# Minibinder design review: a Bordetella DUF1488 family protein

The target is a DUF1488 family protein from Bordetella.

Target sequence: MFDETARFSPNPKGVAFAFDDRGGDPCVGWVSVDALAELMGKDLSQSEALAAYEKHFCRIHAIVERKISVSQGSRVFVEDLFGA

Starting binder sequence: QVLLNEKGEPATDEDLIEIIKKLGKERKVPEKIFKKISKALLKRGPGEYSNPEDVAIHFDIYLPVFLNQ

All structures and outcomes described here are computational predictions, not experimental measurements.

## 1. S38V + R44Q

S38V + R44Q is favored by the calculation over the starting design and becomes the parent. Both positions lie in binder helix 2, and residue 38 has no stable target contact before or after. R44 grazes target V28, while Q44 grazes both V28 and S74. Such light contacts do not explain the gain.

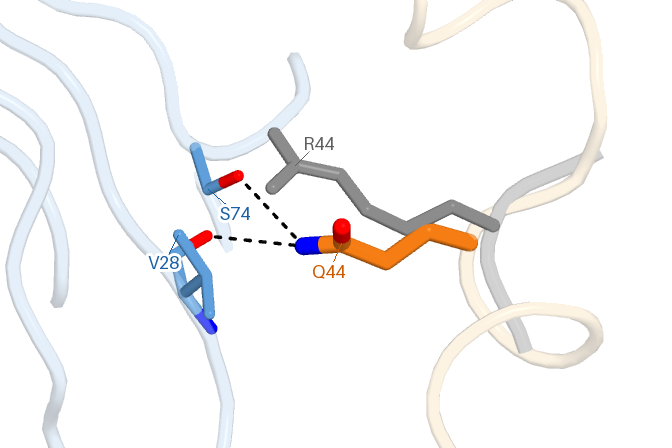
R44Q near target V28 and S74, with the old binder overlaid on the new pose, the old side chain gray, the new one orange and target residues blue. Throughout, dashed lines are the polar contacts of just the one model drawn; some don't hold up in repeat predictions, and the text doesn't count them.

## 2. P64Y

The calculation favors P64Y, which is carried forward. In the parent, this helix 3 proline only brushes target R7. Tyrosine lies against target E4 and T5 and hydrogen bonds to E4, apparently outweighing the loss of a salt bridge between binder E48 and target R75. Removing a proline may also steady the helix.

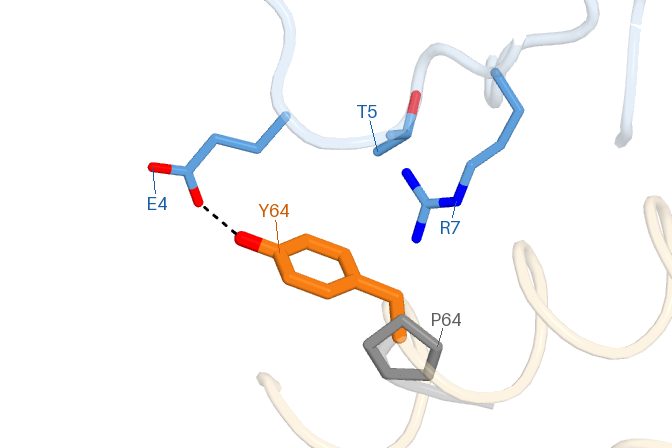
P64Y with target E4, T5 and R7.

## 3. Y62F + F66I

Y62F + F66I is strongly disfavored. In helix 3, F62 keeps the tyrosine's packing against target P26, C27 and V28, but I66 loses the contact F66 makes with P26, and binder V65 also leaves that proline. New hydrogen bonds from binder Q44 and E48 to target V28 and S74, respectively, do not compensate, and E48 loses its backbone bond to target R75. Uncovering P26 is a plausible cost, though neither mutation is isolated.

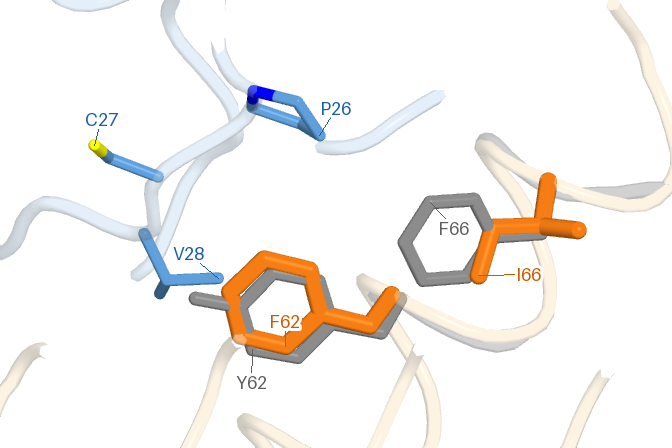
Y62F + F66I beside target P26, C27 and V28.

## 4. I61R

I61R is disfavored by a wide margin. From helix 3, the parent's isoleucine sits against R7, A16, F17, A18 and V28 on the target's strands. With arginine, the binder cannot be placed reliably, so its contacts are unknown. A long, charged side chain probably fits poorly on this largely nonpolar patch.

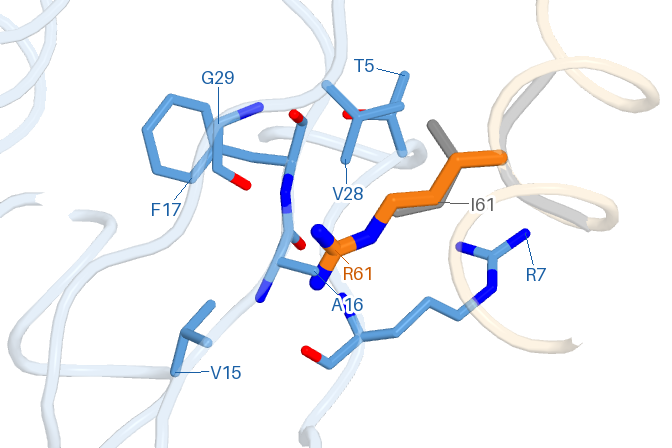
I61R overlaid on the parent's pose, among target residues including R7, A16, F17 and V28.

## 5. N51A + Y62F

The calculation disfavors N51A + Y62F. N51, in a binder loop, hydrogen bonds to the backbone of target N11, which an alanine side chain cannot do. Binder E53 also loses its packing against target P10, while F62 again preserves the tyrosine's contacts. This points toward a loosened hold on the target loop in the model, although the missing hydroxyl at 62 may contribute.

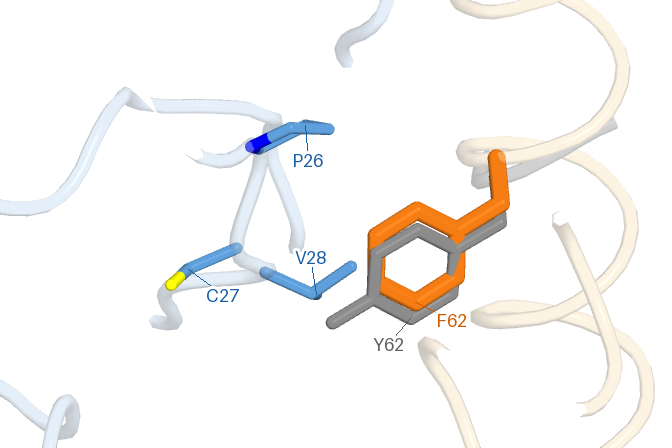
Y62F with target P26, C27 and V28.

## 6. Q44T + Y64R

Q44T + Y64R is disfavored relative to the parent. Threonine gives up the glutamine's faint contacts with target I68 and S74. R64 still rests on target E4 and T5 but lacks the tyrosine's hydrogen bond, and binder N68 bonds to E4 instead. Despite its complementary charge, arginine forms no salt bridge with E4, so tyrosine may simply fit this site better.

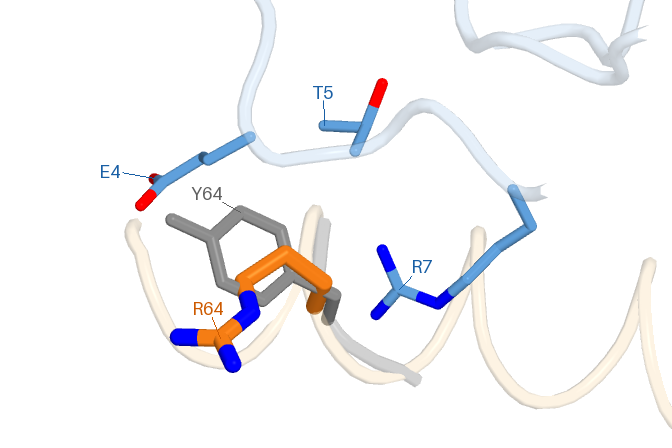
Y64R near target E4, T5 and R7.

## 7. N51R + E53F

N51R + E53F is heavily disfavored. R51 lies against target N11 without the asparagine's hydrogen bond to its backbone. F53, in helix 3, packs against target P10 as the glutamate does, and binder E48 regains its salt bridge with target R75. The lost hydrogen bond may matter, as in variant 5, but the contacts leave the size of the drop unexplained.

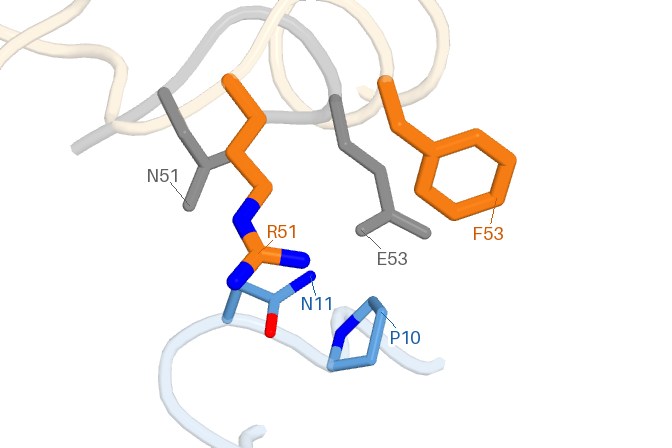
N51R + E53F beside target P10 and N11.

## 8. E48S + Y64P

The calculation strongly disfavors E48S + Y64P. Serine at binder loop position 48 retains the backbone hydrogen bond to target R75. Proline at 64, however, gives up both the packing against target E4 and T5 and the hydrogen bond to E4. Given variant 2, that reversal is the likelier cause.

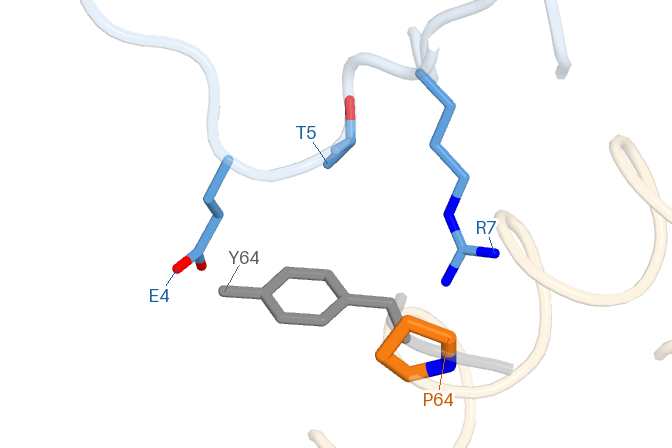
Y64P with target E4, T5 and R7.

## 9. D13E + Y64P

D13E + Y64P is sharply disfavored. Neither acid at position 13, in binder helix 1, makes a lasting target contact, while P64 again loses target E4 and T5. A large drop with two different partner mutations strengthens the inference that losing Y64 is responsible.

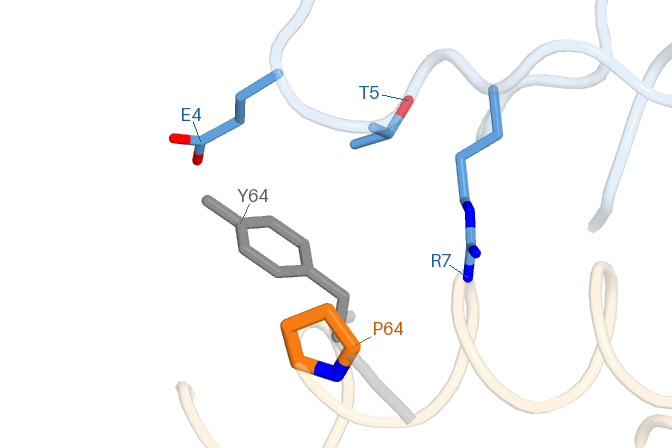
Y64P near target E4, T5 and R7.

## 10. F34L + D54E

F34L + D54E is favored, and both mutations join the parent. In helix 3, D54 only skims target S9, whereas E54 forms a salt bridge with target R75, and binder E48 recovers its own bridge to that arginine. The extra methylene plausibly brings the carboxylate within reach. Position 34, in helix 2, has no stable target contact in either form, but an indirect contribution cannot be excluded.

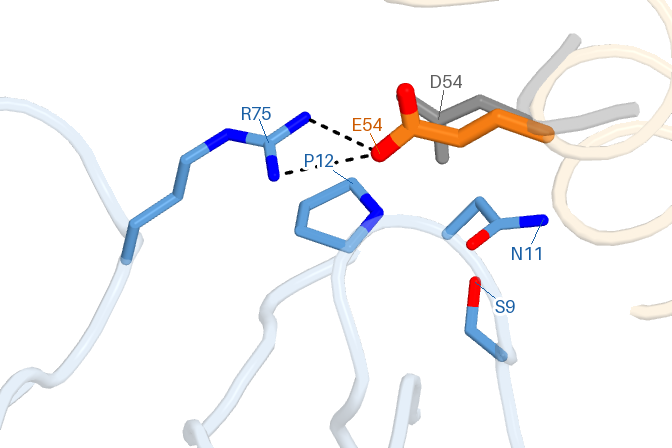
D54E with target S9, N11, P12 and R75.

## 11. H58F

The calculation is essentially indifferent to H58F, so the parent keeps histidine. This helix 3 residue rests on target V28. Phenylalanine holds that contact and reaches target A16, while binder Y62 gains a hydrogen bond to the V28 backbone. Either ring seems acceptable, and the added contacts bring no evident benefit.

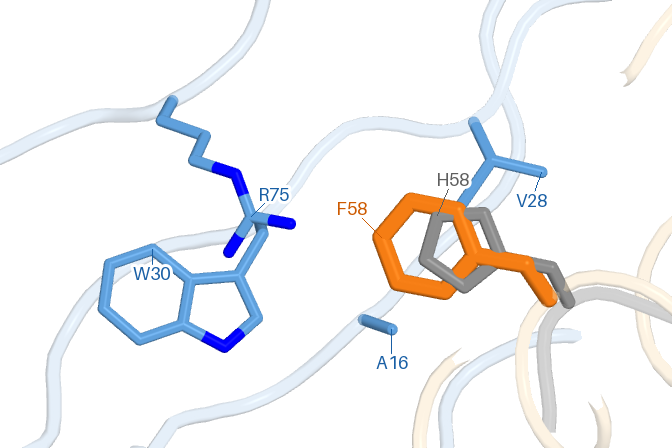
H58F among target A16, V28, W30 and R75.

## 12. Y62E + F66M

Y62E + F66M is disfavored by the calculation. E62 still meets target P26 and V28 but loses C27, and M66 only grazes the P26 that phenylalanine covers. Flat aromatic rings probably suit this stretch of strand better than flexible chains, although the two effects cannot be separated.

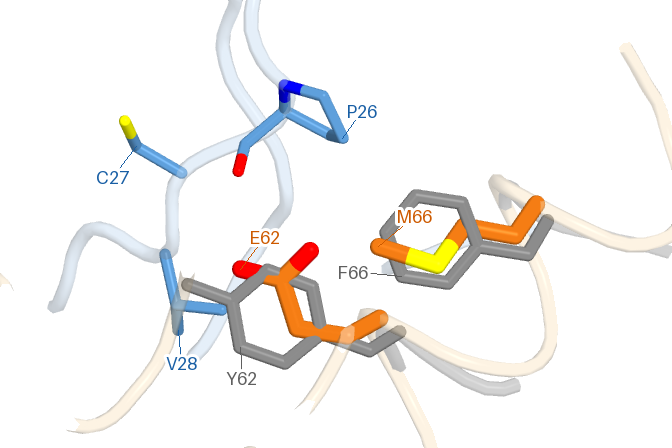
Y62E + F66M beside target P26, C27 and V28.

## 13. D60E

D60E is about neutral and is not carried forward. Aspartate and glutamate at this helix 3 position both make only marginal contact with target R7. Unlike at position 54, lengthening the acid produces no salt bridge.

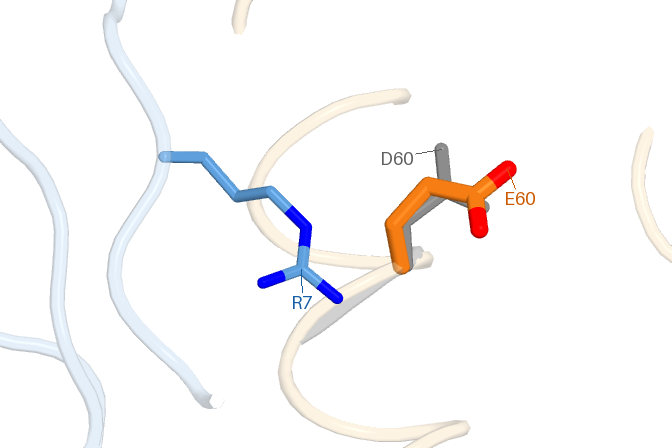
D60E next to target R7.

## 14. E54N + H58N

The calculation disfavors E54N + H58N. N54 exchanges the salt bridge with target R75 for a hydrogen bond to the backbone of target N11. N58 still packs against target V28. The lost charge pair is the most visible explanation, though removing the ring at 58 could also carry a cost.

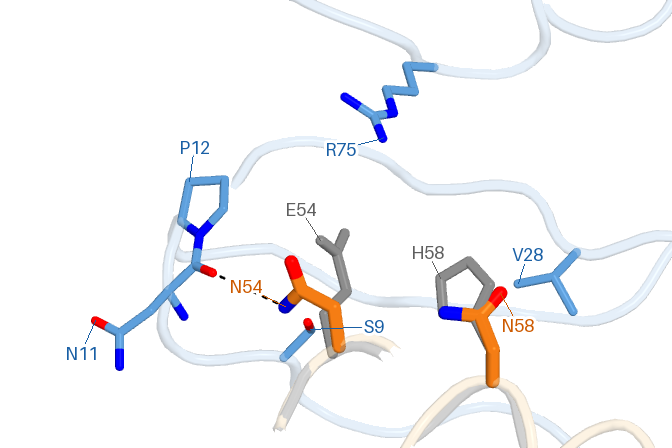
E54N + H58N with target S9, N11, P12, V28 and R75.

## 15. N51Q + E54R

N51Q + E54R is strongly disfavored. The longer Q51 loses the hydrogen bond to target N11. R54 gives up the bridge to target R75 and bonds instead to target S9 and the backbones of P10 and P12. Binder Q44 and S50 also gain bonds to the backbones of target V28 and N11, respectively. These additions apparently cannot replace the original interactions, and a positive charge near R75 may be a further penalty.

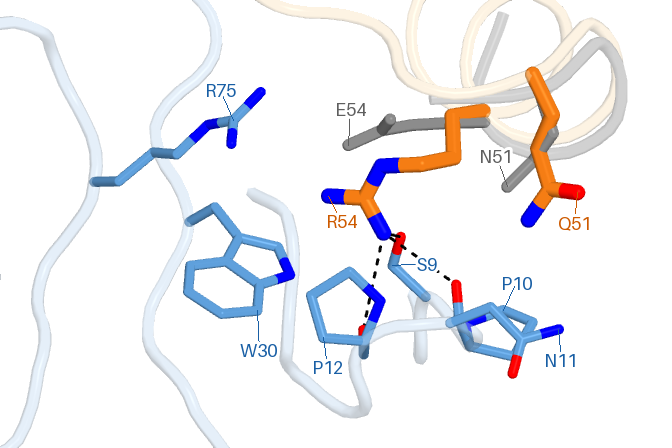
N51Q + E54R among target S9, P10, N11, P12, W30 and R75.

## 16. I61H + Q69S

I61H + Q69S is disfavored by a large margin. In the parent, I61 covers the patch around target A16 and V28, while the terminal Q69 only brushes target P26. The variant's placement is too uncertain to assign contacts. The resemblance to I61R suggests that a polar residue at 61 is the main problem.

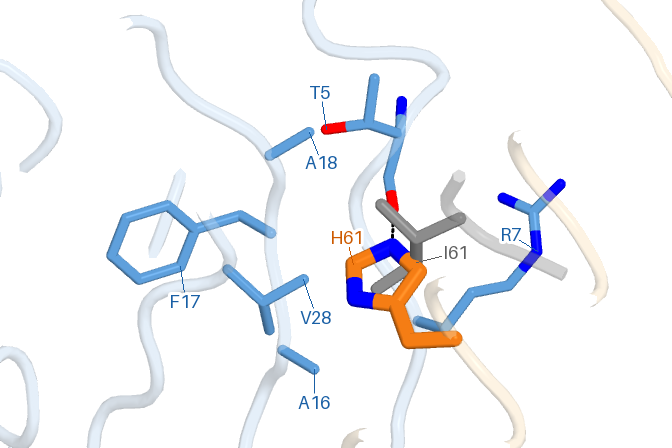
I61H with target T5, R7, A16, F17, A18 and V28.

## 17. K43R

K43R is neither favored nor disfavored to any clear degree, and lysine stays. From helix 2, K43 forms a salt bridge with target D21, whereas arginine hydrogen bonds to the backbone of target P26. The even trade suggests that this particular bridge is replaceable.

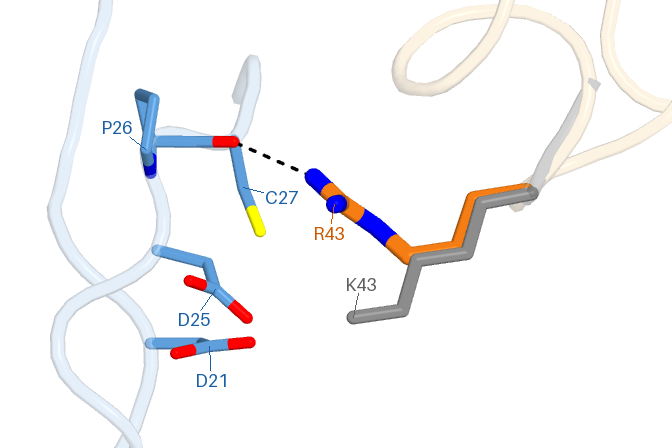
K43R near target D21, D25, P26 and C27.

## The final design and what the target wants

The best design is variant 10, which carries F34L + S38V + R44Q + D54E + P64Y. The calculation strongly favors it over the start and predicts its interface with confidence.

Final sequence: QVLLNEKGEPATDEDLIEIIKKLGKERKVPEKILKKIVKALLKQGPGEYSNPEEVAIHFDIYLYVFLNQ

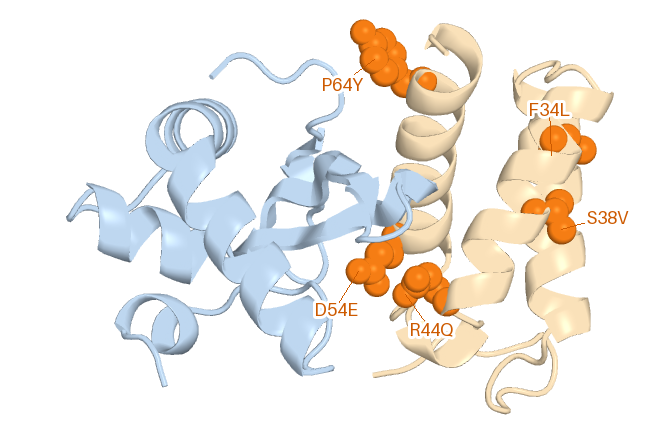
The final complex, with the target pale blue, the binder pale orange and side chains that differ from the start as orange spheres.

The predictions favor a binder that lays helix 3 across the target's strands, centered on a nonpolar side chain at 61, where isoleucine meets target R7, A16, F17, A18 and V28. Alongside it, binder I57 packs against target R7 and S9, and either histidine or phenylalanine at 58 covers target V28. Tyrosine is preferred at 64, for packing against target E4 and T5 and a hydrogen bond to E4. Binder Y62, V65 and F66 cover target P26, and the two aromatics appear worth keeping, though they are only changed in paired mutations.

Around this core, the predictions favor asparagine at 51, bonded to the target N11 backbone, and glutamate at 54, which joins binder E48 in pairing with target R75. These preferences also rest on paired mutations. Conservative changes at binder positions 43 and 60 make little difference.

The calculations argue against polar or charged residues at 61, proline at 64, losing the acid at 54 or the hydrogen bond at 51, and thinning the packing over target P26. Extra hydrogen bonds elsewhere do not rescue the variants that lose these features.